# Editing a minibinder against an Agaricus WD40 protein

The target is the Anaphase-promoting complex subunit 4 WD40 domain-containing protein from Agaricus bisporus var. burnettii.

Target sequence: MLEYRPARRLDLVDKACRVRCVMFSPDGNFLAAGIDDEVVVWSTSSWSIQFVQQSPSRVLSLAWEGLDQLYFGSENGVLTTVIVSEKEFVTTCFCASQKPIEYIAVHRQTGYMALGGEDEVTIWKSNFSSYWGAPGK

Starting minibinder: MVNISDLLGKTPEEAIEYLKKYAEENGLDFELARNEEDNLVATLSKGEDYLIYFLLVDGDRVIEVRQKIR

In silico complex, binder last:
Amino acid sequence: MLEYRPARRLDLVDKACRVRCVMFSPDGNFLAAGIDDEVVVWSTSSWSIQFVQQSPSRVLSLAWEGLDQLYFGSENGVLTTVIVSEKEFVTTCFCASQKPIEYIAVHRQTGYMALGGEDEVTIWKSNFSSYWGAPGK
Amino acid sequence: MVNISDLLGKTPEEAIEYLKKYAEENGLDFELARNEEDNLVATLSKGEDYLIYFLLVDGDRVIEVRQKIR
């Protein structure tokens, strides 16, 4: 049986924010949080902020795919994907639902992603098509 | 900066005008092109800094936006 004890508190500088979702990266090296309309990512080794990403509306859900790709779902039904490389951030968004995206589950082996919310579960398949004109993806 | 979700649901012309206005207001150069997949690609730049927007259009509406920041 595992026992849990307090280890650390991350005080948010701006006071009256609300954290709605948190998720560790698969290797535990990062923690992501949906805080109002922002996503904040900390390193778990230093607990310093690695980046902050704006959301189109309140962030309700988070999911990691691997170590470099983060999904987040917002109240207005927009799904946002962030891919971080050494030189650039790549952010993609589309309207995945007309309703709030409250839950995201990613099945890494198949590339399936499930979105959950009011009255529906939708299943998406990853598409790394070259139709974006990006090199070699 | 541009909230890329604001581009969703616009016509291509509306999305281009939105990005052109943002570029003008922020002193950025604006260039429009199409890639090999016929997606609209808007590049906003100042010196060596680039914001690149890829707009996927279905029918007459933007359905997906990709932003690259360099």

Every structure and binding outcome here is a computed prediction, and nothing has been measured.

## 1. Arg66→Phe

Arg66→Phe comes out behind the parent in the prediction, the parent being the best design so far, here the starting one. On binder strand 4, Arg66 lies against target Val90 and Trp132 and hydrogen-bonds to target Thr92. Phenylalanine touches the same residues but cannot make that bond, and binder Glu64 also loses contact with Thr92. The missing hydrogen bond is a plausible cause, and arginine stays.

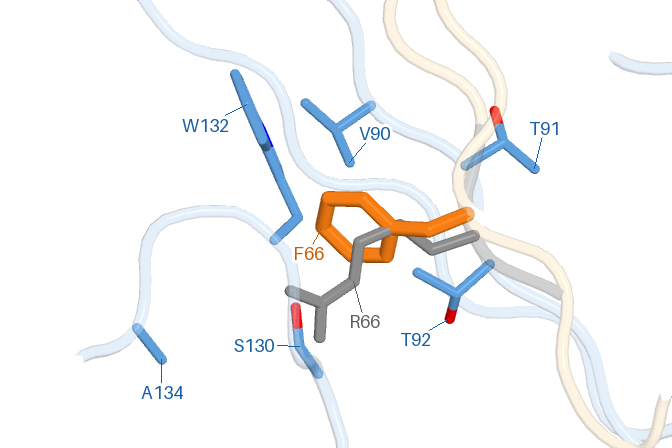
Arg66→Phe, with the old side chain gray, the new one orange, and target residues including Val90, Thr92 and Trp132 blue. The close-ups each come from a single predicted structure, whose polar contacts are dashed; only those that persist from model to model count as bonds in the text.

## 2. Ile69→His

Ile69→His is predicted to be tolerated, with no real gain. This strand 4 residue forms a backbone hydrogen bond with target Phe89, which survives the swap. Histidine also rests against Phe89, but the added contact seems to be worth little, so the parent keeps isoleucine.

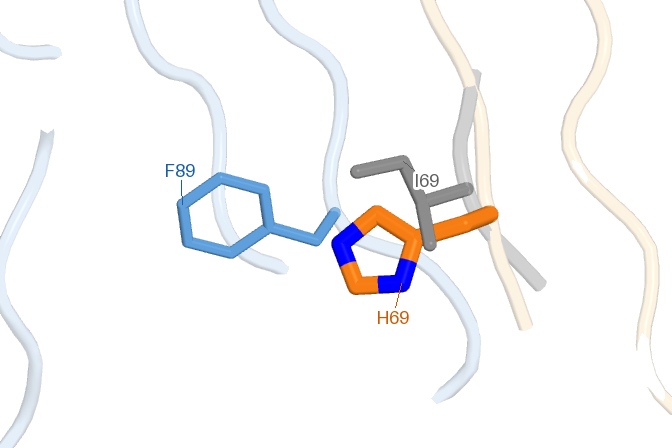
Ile69→His beside target Phe89.

## 3. Lys68→Ile

With Lys68→Ile, the candidate is expected to be a stronger binder and becomes the parent. Lysine at this strand 4 position contacts target Val90, while isoleucine contacts both Val90 and target Glu88. A branched hydrophobic side chain suits a β-strand and a valine neighbor, which may explain the gain.

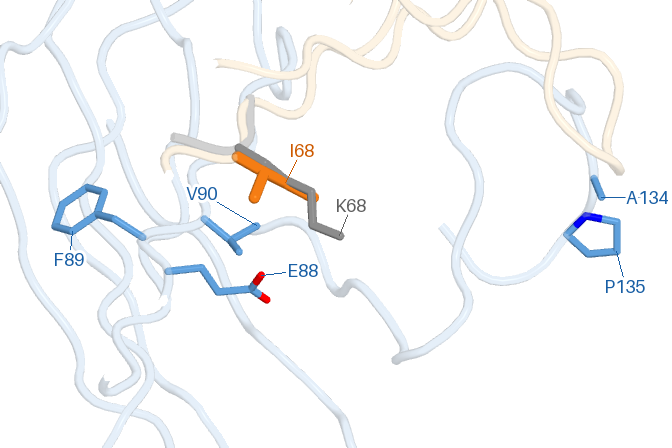
Lys68→Ile with target Glu88, Phe89 and Val90.

## 4. Arg70→His

Arg70→His leaves the prediction about level and is not kept. The binder's last residue, on strand 4, forms a salt bridge with target Glu88, whereas histidine only grazes target Lys87 and Glu88. Losing the bridge so cheaply suggests that it contributes little.

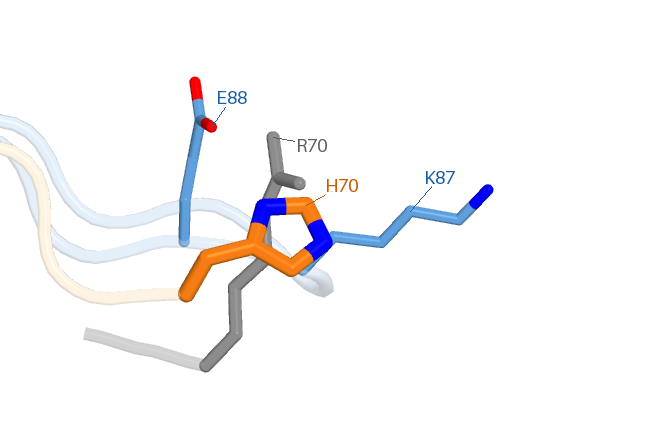
Arg70→His near target Lys87 and Glu88.

## 5. Glu64→Met

Glu64→Met is predicted to be advantageous and joins Ile68 in the parent. Both side chains reach from strand 4 to target Thr92 and Phe94, so the partners are unchanged. The likely difference is chemical: flexible, nonpolar methionine can lie against an aromatic ring without the cost of stripping water from a carboxylate.

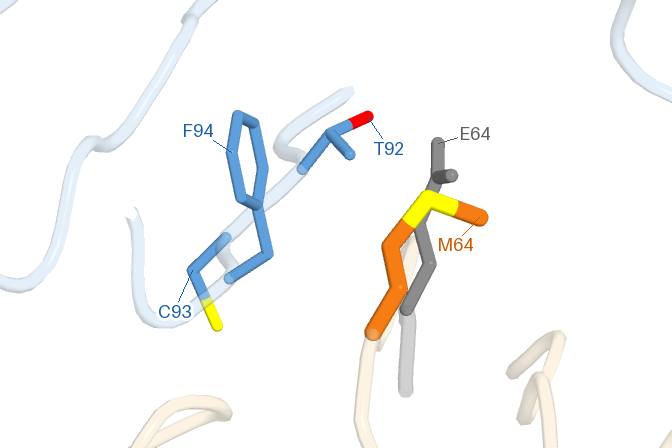
Glu64→Met alongside target Thr92, Cys93 and Phe94.

## 6. Phe54→Trp

The Phe54→Trp candidate roughly ties with the parent in the prediction. On binder strand 3, phenylalanine sits against target Trp132. The larger indole gives up that contact and only brushes target Tyr131, which suggests that the original aromatic pairing is not essential. Phe54 stays.

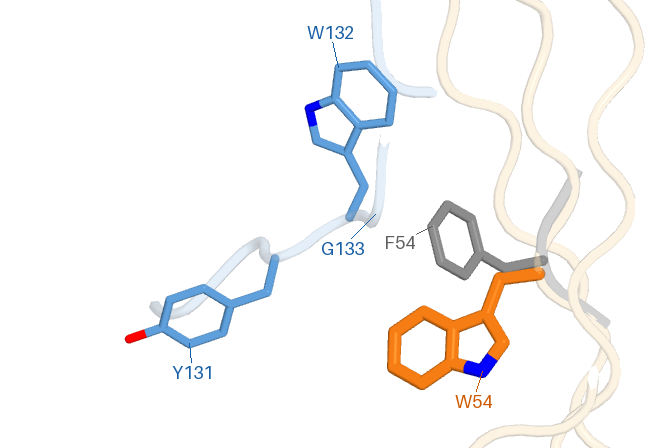
Phe54→Trp with target Tyr131, Trp132 and Gly133.

## 7. Ile52→Ser

Ile52→Ser makes no appreciable difference to predicted binding and is set aside. Neither side chain at this strand 3 position engages the target consistently, so a small polar residue has no lasting interface contact to disturb.

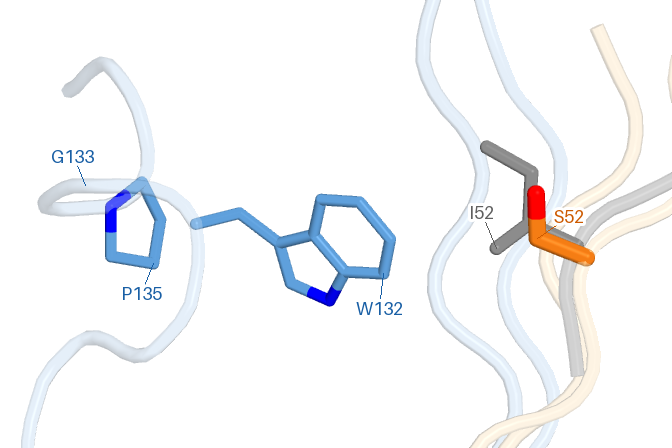
Ile52→Ser with target Trp132, Gly133 and Pro135.

## 8. Ile63→Thr

For Ile63→Thr, the prediction is essentially unchanged. Both β-branched residues sit on strand 4 at the fringe of target Cys93, Phe94 and Cys95, perhaps too loosely for their polarity to matter. Binder Phe54 picks up a contact with target Gly133 without evident benefit, and the parent is retained.

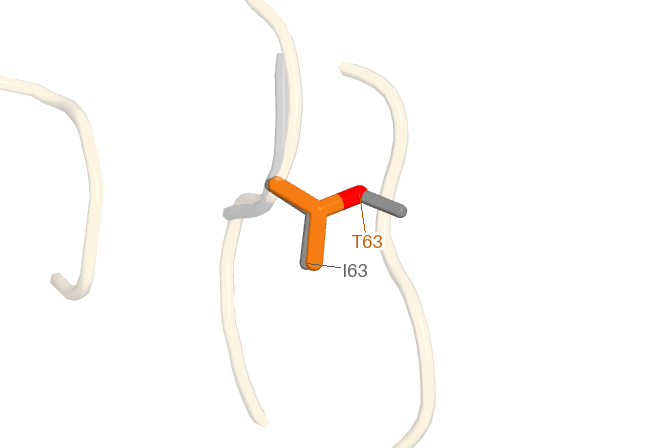
Ile63→Thr, with no target residue near enough to be drawn.

## 9. Arg70→Glu

Arg70→Glu is predicted to be tolerated, about even with the parent. The salt bridge to target Glu88 gives way to a negative charge close to that same carboxylate. This would normally be unfavorable, but water and the mobility of a chain end may soften the repulsion. The edit is not carried forward.

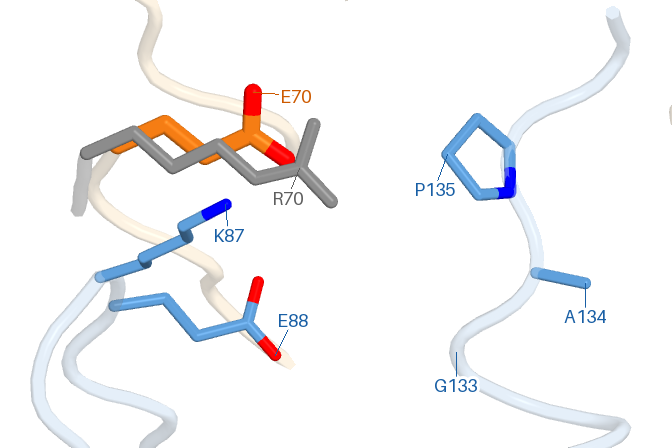
Arg70→Glu with target residues including Lys87 and Glu88.

## 10. Arg34→Tyr

Arg34→Tyr comes out ahead in the prediction and enters the parent. Neither residue at this strand 1 position keeps a consistent contact with the target, although binder Val65 now nestles against target Cys93. An indirect effect on the binder's fold or seating is possible, but the contacts do not really explain the result.

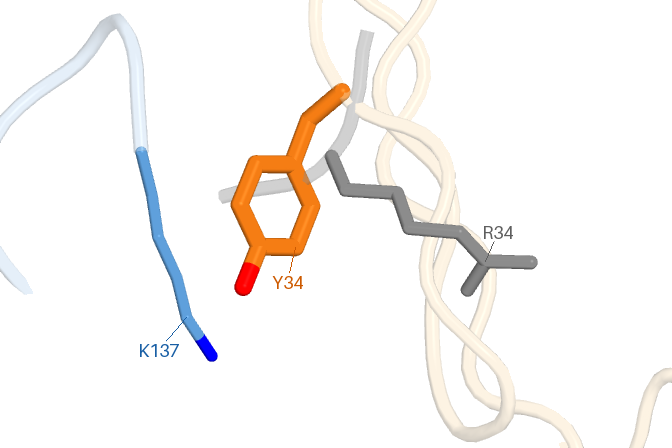
Arg34→Tyr with target Lys137.

## 11. Ser5→Tyr

The Ser5→Tyr candidate is expected to be a stronger binder and takes over as the parent. Serine, in a loop near the binder's N-terminus, touches only target Pro56. Tyrosine spreads across target Gln54, Ser55, Pro56, Val78 and Cys93, and hydrogen-bonds to target Thr80 and the Gln54 backbone.

The ring probably covers surface that serine cannot reach while bringing a hydroxyl to polar partners. That appears to outweigh the contact that binder Arg66 loses with target Tyr131.

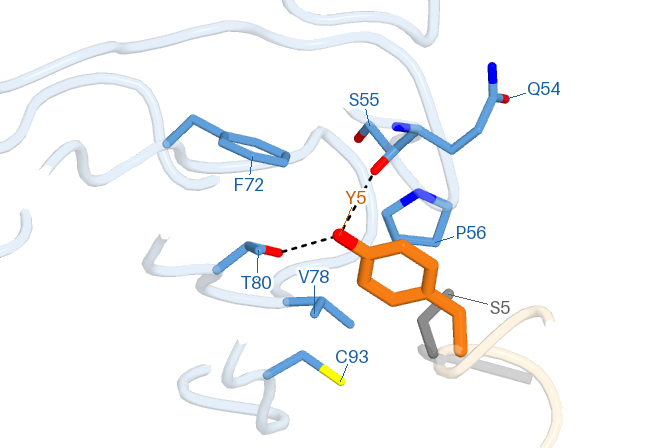
Ser5→Tyr among target Gln54, Ser55, Pro56, Val78, Thr80 and Cys93.

## 12. Val65→Ala

Val65→Ala is predicted to be neutral, so valine remains. Alanine gives up the packing against target Cys93 but preserves the backbone hydrogen bond to it. At this strand 4 position, the main chain seems to matter more than side-chain bulk.

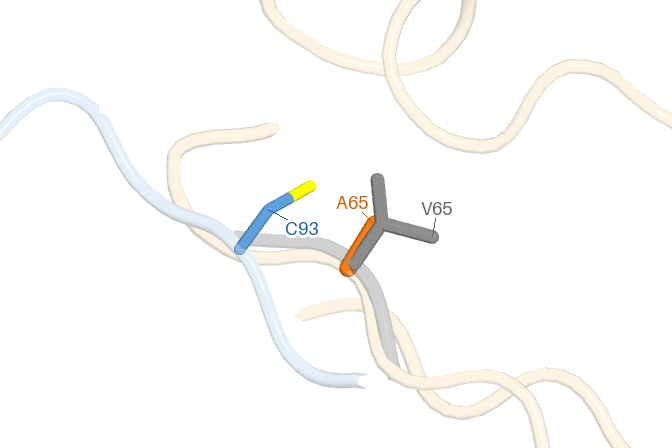
Val65→Ala next to target Cys93.

## 13. Arg66→Gln

With Arg66→Gln, predicted binding stays close to the parent's, and the edit is not adopted. Glutamine keeps the contacts with target Val90 and Thr92, including the Thr92 hydrogen bond, and adds a bond to the backbone of target Trp132. The positive charge therefore looks dispensable when a polar group can still reach the threonine.

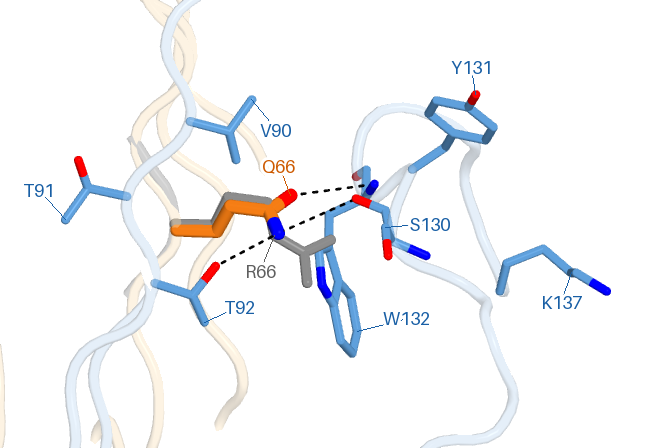
Arg66→Gln with target residues including Val90, Thr92 and Trp132.

## 14. Arg66→Tyr

Arg66→Tyr is predicted to be damaging and is dropped. Tyrosine touches target Thr92 and Phe128 but loses the Thr92 hydrogen bond and the contact with target Val90. Binder Met64 also parts from Thr92. As with phenylalanine, a rigid ring seems to cost the polar interaction and disturb its strand neighbor, and the tyrosine hydroxyl does not make up for it.

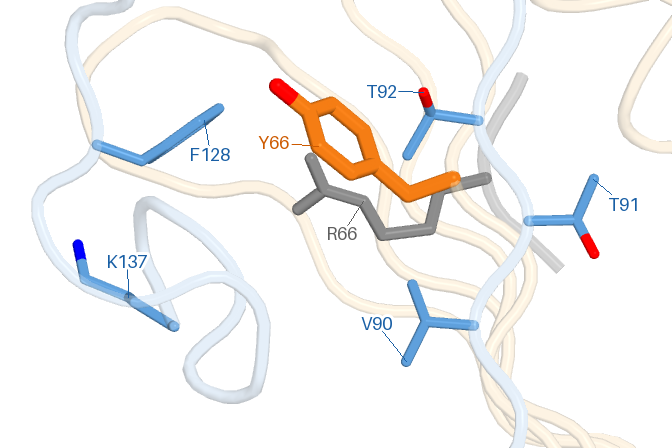
Arg66→Tyr with target residues including Val90, Thr92 and Phe128.

## 15. Leu8→Ala

Leu8→Ala is expected to give a weaker binder, so leucine stays. From its loop, Leu8 covers a hydrophobic patch formed by target Val78, Cys93 and Phe94, whereas alanine only skims target Cys93 and Cys95. Binder Ile63 gains contact with Phe94 and a backbone hydrogen bond to Cys95, but these apparently cannot replace the lost nonpolar packing.

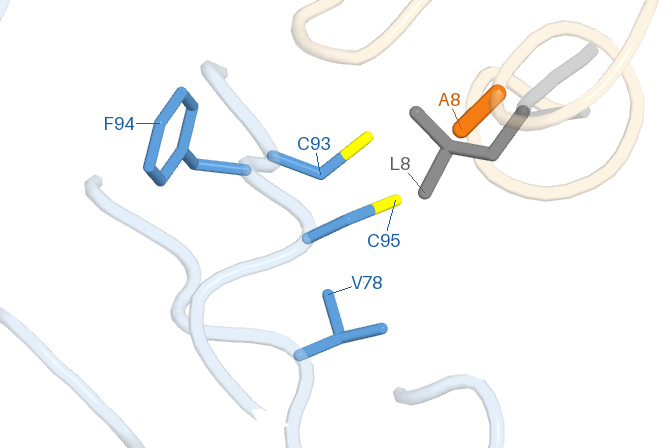
Leu8→Ala with target Val78, Cys93, Phe94 and Cys95.

## 16. Arg70→Pro

Arg70→Pro comes out level in the prediction, leaving the parent in place. Proline trades the salt bridge with target Glu88 for glancing contact with target Lys87 and Glu88. It usually disrupts strands, but here it lies beyond the backbone pairing at binder Ile69, which may be why it is tolerated.

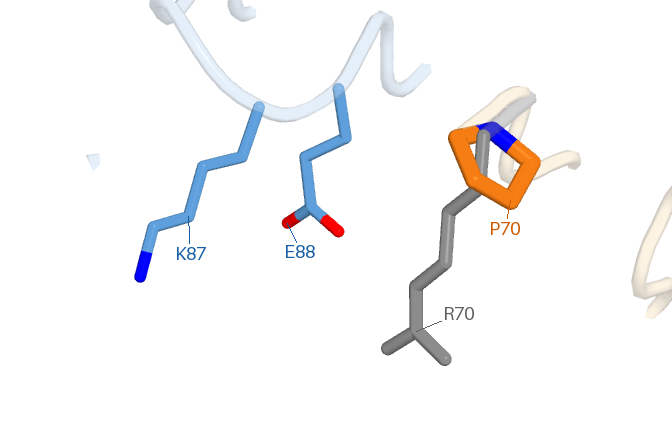
Arg70→Pro beside target Lys87 and Glu88.

## The final design

The best design is candidate 11, which carries Ser5→Tyr/Arg34→Tyr/Glu64→Met/Lys68→Ile. It comes out far ahead of the starting design in the prediction, and its interface is modelled with confidence.

Final sequence: MVNIYDLLGKTPEEAIEYLKKYAEENGLDFELAYNEEDNLVATLSKGEDYLIYFLLVDGDRVIMVRQIIR

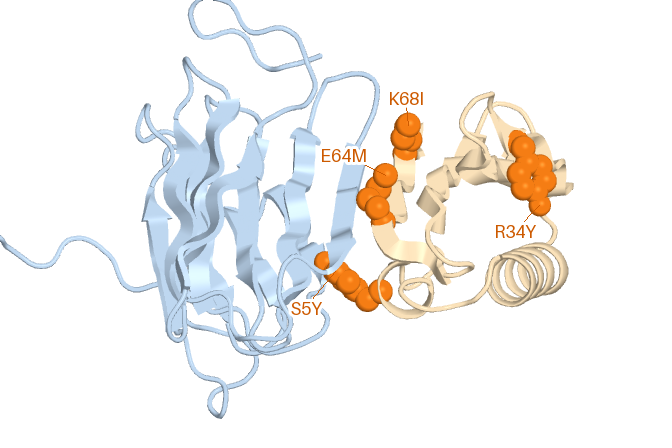
The whole final complex, with the target pale blue, the binder pale orange, and side chains that differ from the start as orange spheres.

## What this target wants from a binder

The predictions favor a binder strand paired with the target strand running from Phe89 to Cys95. Binder residues 65, 67 and 69 make backbone hydrogen bonds to target Cys93, Thr91 and Phe89, respectively, and the pairing tolerates alanine at 65 or histidine at 69.

Between these residues, the favored side chains mirror the target surface. Binder position 64 prefers nonpolar methionine beside target Phe94, and position 68 prefers isoleucine beside target Val90. Position 66 does best with a flexible polar residue, arginine or glutamine, that can hydrogen-bond to target Thr92.

In the binder's N-terminal loop, the predictions favor tyrosine at 5, combining broad packing with hydrogen bonds to target Gln54 and Thr80, and leucine at 8 over the hydrophobic patch. Binder Ile4 lies against target Thr91 and Cys93 but is untested. Binder Tyr34 is also favored, for unclear reasons, while the edits tried at 52, 54, 63 and 70 change little.

The choices to avoid in the binder, on these predictions, are aromatic rings at 66, small side chains at 5 and 8, and the original charged residues at 64 and 68.